The target was a MoaF-like domain-containing protein.

Target sequence: MKKVIFIIMILTTIISCKNQNESKDELTEMEKGRPKETVSLSGKSFEYNYGDYVYEVNFKSETTLHWKCVKGNEKGREADETYSKQKLNNYTLFISWVEEDGLGVSQVINLKNNTVNTFLKIGKEIIPIAGTIHELQKLDE

Starting antibody Fv, with heavy and light chains each numbered sequentially: VH: EVQLVQSGAEVKKPGESLRISCKGSGYKFTRSLITWVRQMPGKGLEWMGRIDPDFGTTNYSPSFQGHVTISADKSISTAYLQWSSLKASDTAMYYCARSYYFLPSALFYWGQGTLVTVSS VL: DIQMTQSPSSLSASVGDRVTITCRASQSIGNKLNWYQQKPGKAPKLLIYAANYLRSGVPSRFSGSGSGTDFTLTISSLQPEDFATYYCQQKDSSDRLTFGQGTKVEIK

All structures and outcomes described here were computed predictions, and none was confirmed by experiment.

The first step combined heavy F29I and Y101F and scored level with the starting design, which remained the parent sequence. Neither residue at heavy position 29 made steady contact. Heavy Phe101 lost the tyrosine's hydrogen bond to target Glu74 but still lay against it and added a backbone hydrogen bond to target Asn73, suggesting that the hydroxyl was dispensable here.

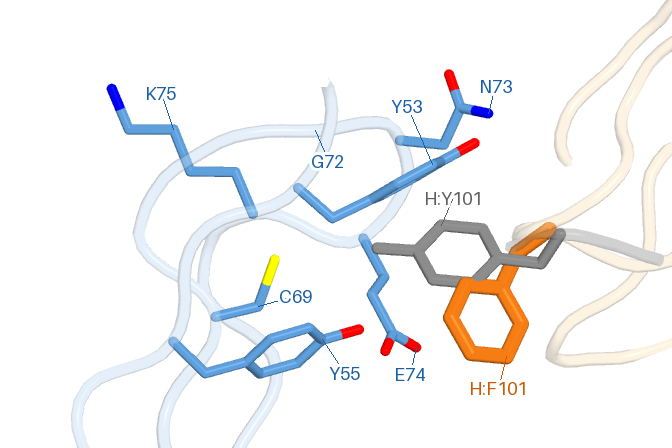
Heavy Y101F near target Tyr53, Asn73 and Glu74, with the old side chain gray, the new one orange and target residues blue. In every panel, a dashed line is a polar contact in that particular model; the text follows the consensus of the predictions, so the two can differ.

Heavy R31P, D54Y and Y100G came out far behind in the prediction. In the parent sequence, heavy Arg31 formed salt bridges with target Glu74, Glu99 and Asp101, heavy Asp54 paired with target Arg77, and heavy Tyr100 rested on target Ile122. The variant could not be placed reliably, plausibly because it gave up both charge pairing and packing.

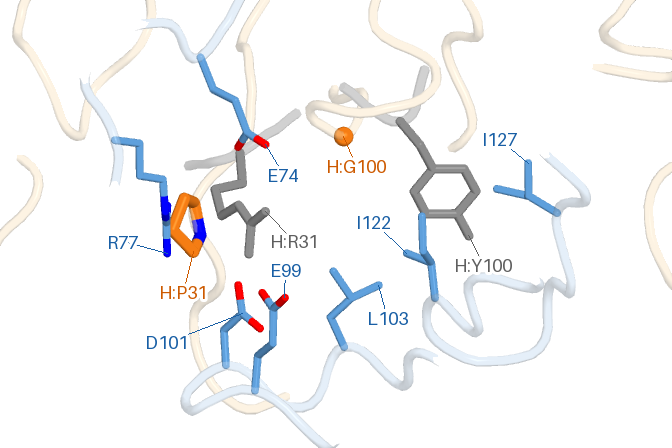
Heavy R31P and Y100G, with target Glu74, Glu99, Asp101 and Ile122.

With heavy K28Q and light K32L, predicted affinity decreased. Heavy Gln28 touched target Asp101 as lysine had, whereas neutral light Leu32 could not replace the salt bridge to target Asp52, making that swap the likelier cause.

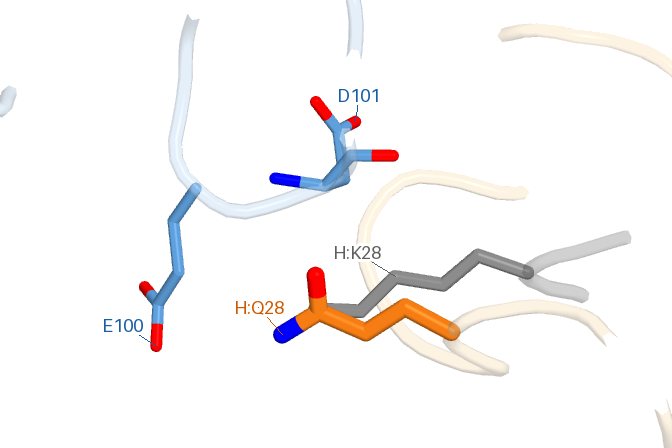
Heavy K28Q beside target Glu100 and Asp101.

Heavy F55E, Y101S and F102I scored below the parent sequence. Heavy Glu55 lost the phenylalanine's contacts with target Glu74 and Arg77, and the short heavy Ser101 no longer reached Glu74. Heavy Ile102 stayed on target Leu103 and Leu120, trading Ile127 for Ile122 and Glu74. Each swap removed an aromatic ring, and their costs could not be separated.

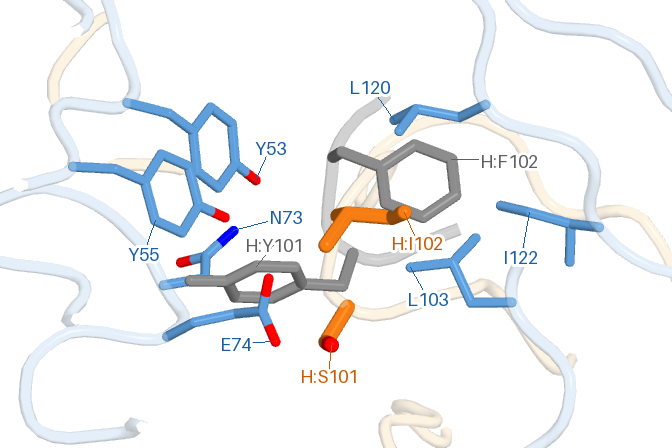
Heavy F102I and Y101S among target Tyr53, Glu74, Leu103, Leu120 and Ile122.

Pairing heavy R31P with Y101L decreased predicted affinity. Heavy Pro31 only grazed the target, and heavy Leu101 touched target Glu74 and Arg77 without the tyrosine's side-chain hydrogen bond. Losing the salt bridges of heavy Arg31 probably outweighed gains elsewhere, including a salt bridge from heavy Asp52 to target Arg77.

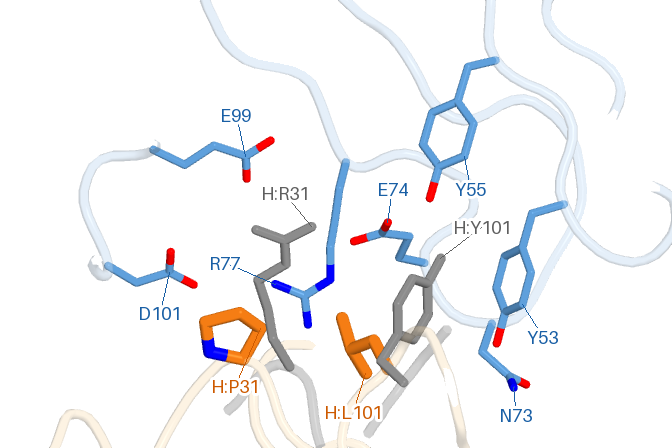
Heavy Y101L and R31P near target Glu74, Arg77, Glu99 and Asp101.

Heavy D52E, Y100R and Y101N scored far below the parent sequence. Heavy Glu52 remained peripheral, heavy Arg100 gained a salt bridge to target Asp101, and heavy Asn101 preserved the tyrosine's contacts. Elsewhere, heavy Phe102 left target Ile127, and light Asp95 approached the like-charged target Asp52. These shifts only partly explained so large a drop.

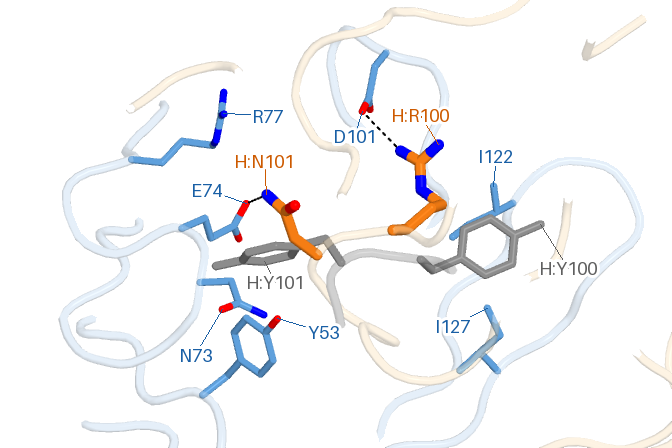
Heavy Y101N and Y100R with target Tyr53, Glu74, Asp101 and Ile122.

Heavy F102W with light Y53L came out ahead in the prediction and became the parent sequence. Heavy Trp102 retained target Leu103 and Leu120, exchanged Ile127 for Tyr53 and Ile122, and hydrogen-bonded to target Tyr55. Its broad indole, which carries a hydrogen-bond donor, appeared well suited to a hydrophobic patch bordered by tyrosines. Light Leu53 kept the contact with target Pro128, so tryptophan was the likelier contributor, although it was not tested alone.

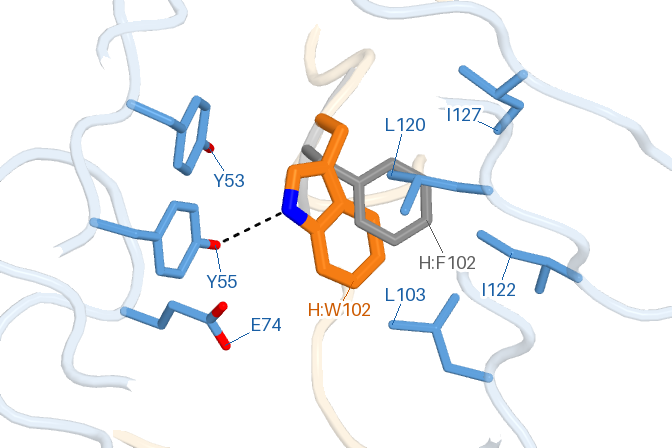
Heavy F102W among target Tyr53, Tyr55, Leu103, Leu120 and Ile122.

Heavy Y100T and W102F with light R55K scored below this new parent sequence. Heavy Thr100 held target Ile122 but lost Ile127, and heavy Phe102 lacked the hydrogen bond to target Tyr55. Light Lys55 only brushed target Glu125, where arginine had made a salt bridge, suggesting that positive charge alone was insufficient there.

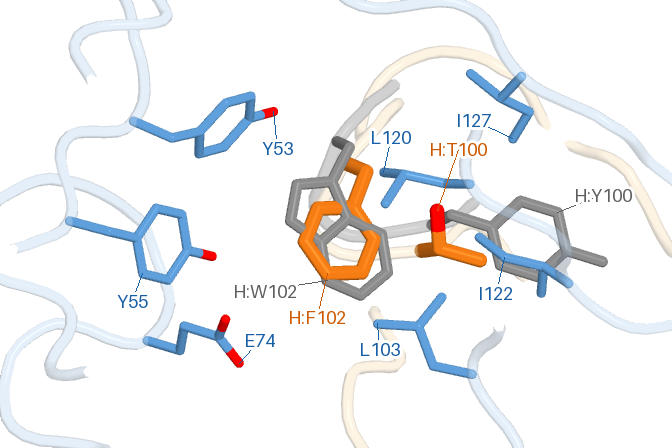
Heavy W102F and Y100T near target Tyr53, Tyr55, Ile122 and Ile127.

With heavy Y27R and K28L plus light L53A, predicted affinity increased, and all three swaps entered the parent sequence. Heavy Arg27 met target Gly102, whereas tyrosine had made no steady contact. Heavy Leu28 kept the lysine's contact with target Asp101 and also reached Leu103 and Ile122, plausibly covering more of the hydrophobic patch. Light Ala53 gave up target Pro128, and heavy Tyr101 lost its backbone hydrogen bond to target Tyr53. However, heavy Thr30, heavy Phe108 and light Tyr49 gained contacts with target Arg77, Ile127 and Ile126, respectively, so the benefit may have been spread across the interface.

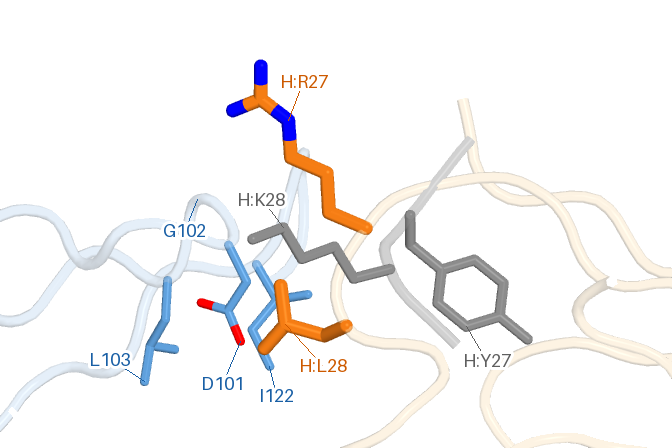
Heavy K28L and Y27R near target Asp101, Gly102, Leu103 and Ile122, with the old binder laid onto the new pose.

The next step, heavy L28P, F55L and Y109W, came out behind in the prediction. Heavy Pro28 lost the leucine's packing, and heavy Leu55 fell away from target Glu74. Heavy Trp109 still touched target Glu125 but lacked the tyrosine's hydrogen bond. The salt bridge from heavy Asp54 to target Arg77 also disappeared, suggesting a wider disturbance.

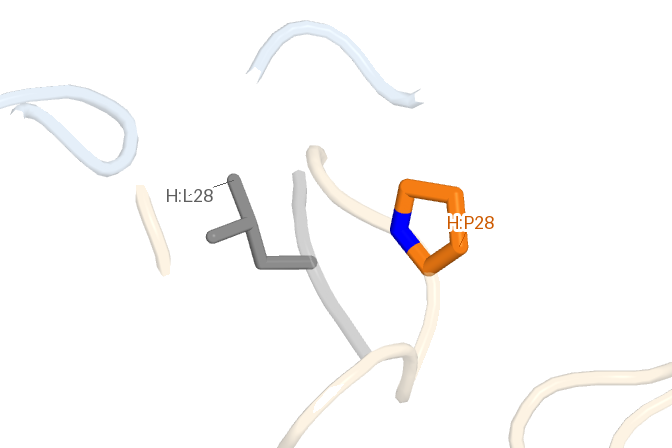
Heavy L28P, with the old binder laid onto the new pose and no target residue close enough to draw.

Heavy R27S and L33A sharply decreased predicted affinity. Heavy Ser27 lost the arginine's contact with target Gly102, heavy Ala33 lost a marginal one with target Asn73, and heavy Phe108 separated from target Ile127. These modest changes did not account for the size of the effect.

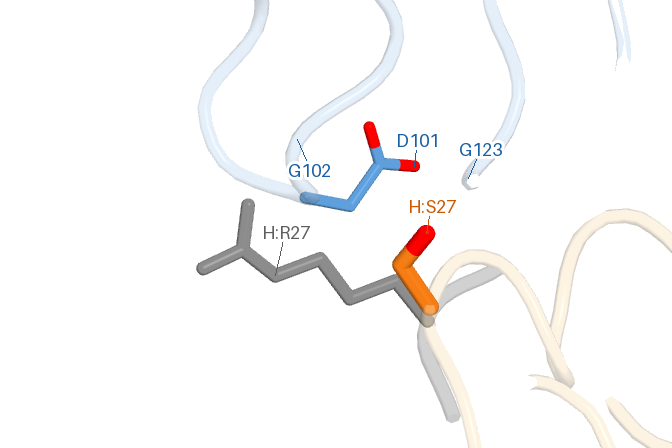
Heavy R27S beside target Asp101, Gly102 and Gly123.

Heavy L28F and Y101F scored below the parent sequence. Both phenylalanines kept their predecessors' contacts, and heavy Phe28 added target Gly102, but heavy Phe108 again left target Ile127. Since Y101F had appeared tolerated earlier, the bulkier ring at heavy position 28 may have altered how the binder sat.

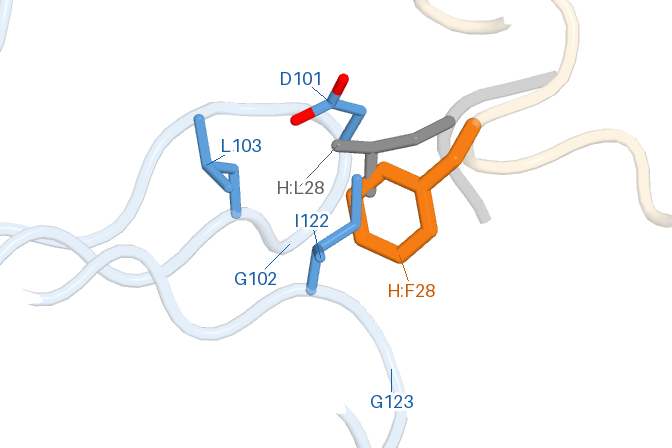
Heavy L28F near target Asp101, Gly102, Leu103 and Ile122.

Combining heavy Y101S and Y109W put the design far behind in the prediction. Heavy Ser101 kept a backbone hydrogen bond to target Asn73 but lost the ring's packing against Asn73 and Glu74. Heavy Trp109 disengaged from target Glu125, and light Tyr49 lost its hydrogen bond to target Ile126, so separate parts of the interface seemed to loosen together.

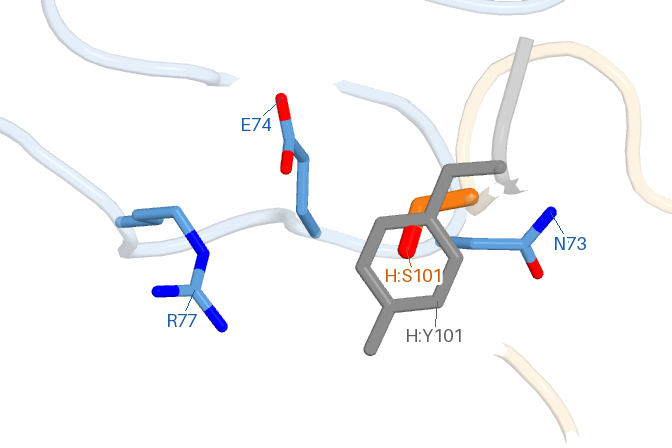
Heavy Y101S with target Asn73, Glu74 and Arg77.

Heavy W102Y and light Y49F scored far below the parent sequence. Heavy Tyr102 still met target Leu103, Leu120 and Ile122 but lost the tryptophan's links to target Tyr53 and Tyr55. Light Phe49, a framework residue, lacked the hydroxyl that had bonded to the backbone of target Ile126. An aromatic ring alone was apparently not enough at one or both sites.

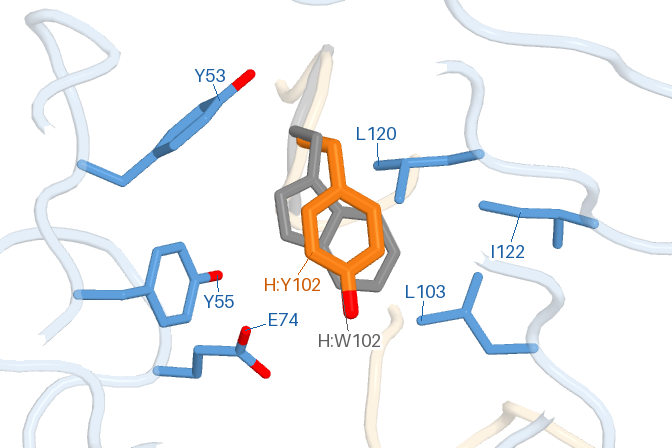
Heavy W102Y among target Tyr53, Tyr55, Leu103, Leu120 and Ile122.

With heavy L28E, L33D and F55Y, predicted affinity decreased greatly. Heavy Tyr55 preserved the contact with target Glu74, but neither new acidic residue engaged the target. Heavy Glu28 was probably a poor match for the site leucine had occupied, beside the negative target Asp101 and nonpolar Leu103 and Ile122. Backbone hydrogen bonds to target Asn73 and Arg77 were also lost.

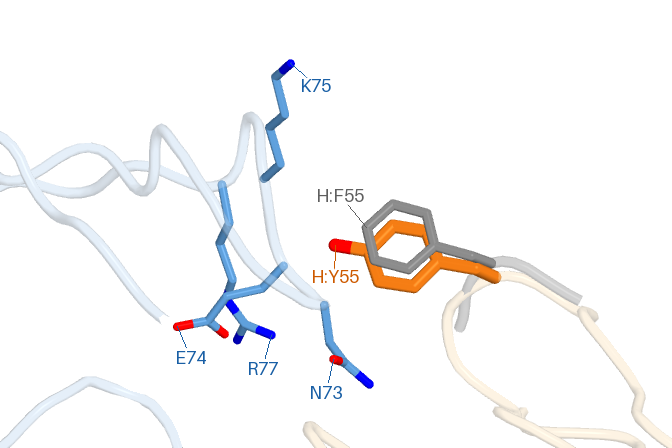
Heavy F55Y near target Asn73, Glu74, Lys75 and Arg77.

Heavy R31L, Y100W and F108L came out far behind in the prediction. No reliable arrangement of the complex emerged, so the new contacts were unknown. Removing the charge that paired with target Glu74, Glu99 and Asp101 was a likely cause, although altered packing against target Ile122, Glu125 and Ile127 could have contributed.

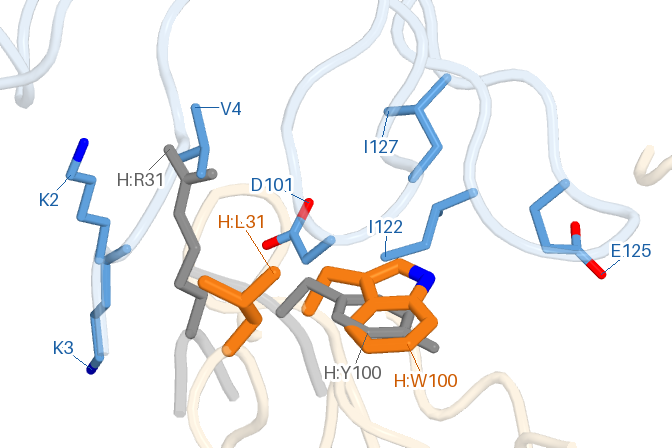
Heavy R31L and Y100W, with target residues including Asp101, Ile122, Glu125 and Ile127.

The best design carried heavy Y27R, K28L and F102W and light Y53A, and it scored far above the starting design in a confidently predicted complex.

Final sequence: VH: EVQLVQSGAEVKKPGESLRISCKGSGRLFTRSLITWVRQMPGKGLEWMGRIDPDFGTTNYSPSFQGHVTISADKSISTAYLQWSSLKASDTAMYYCARSYYWLPSALFYWGQGTLVTVSS VL: DIQMTQSPSSLSASVGDRVTITCRASQSIGNKLNWYQQKPGKAPKLLIYAANALRSGVPSRFSGSGSGTDFTLTISSLQPEDFATYYCQQKDSSDRLTFGQGTKVEIK

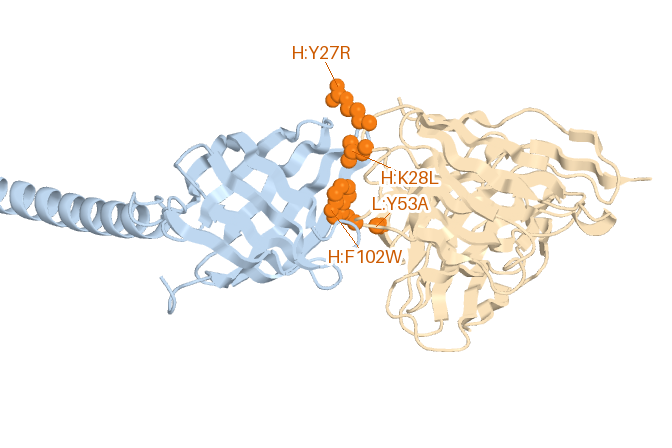
The whole final complex, with the target pale blue, the binder pale orange and side chains that differ from the start as orange spheres.

Overall, the predictions favored covering the hydrophobic patch of target Leu103, Leu120, Ile122 and Ile127 with heavy Leu28, Tyr100, Trp102, Leu103 and Phe108, the tryptophan also hydrogen-bonding to target Tyr55. Around this patch they favored complementary charges: heavy Arg31 against target Glu74, Glu99 and Asp101, heavy Asp54 against target Arg77, light Lys32 against target Asp52, and light Arg55 against target Glu125. The preferred interface also placed aromatic rings at heavy positions 55 and 101 against target Glu74, heavy Arg27 against target Gly102, and heavy Tyr109 and light Tyr49 in hydrogen bonds with target Glu125 and Ile126, respectively.

The predictions disfavored designs that removed heavy Arg31, replaced heavy Trp102, stripped the ring from heavy position 100 or 101, or put proline, glutamate or phenylalanine at heavy position 28. Because every step combined swaps, these preferences for individual positions remained inferences.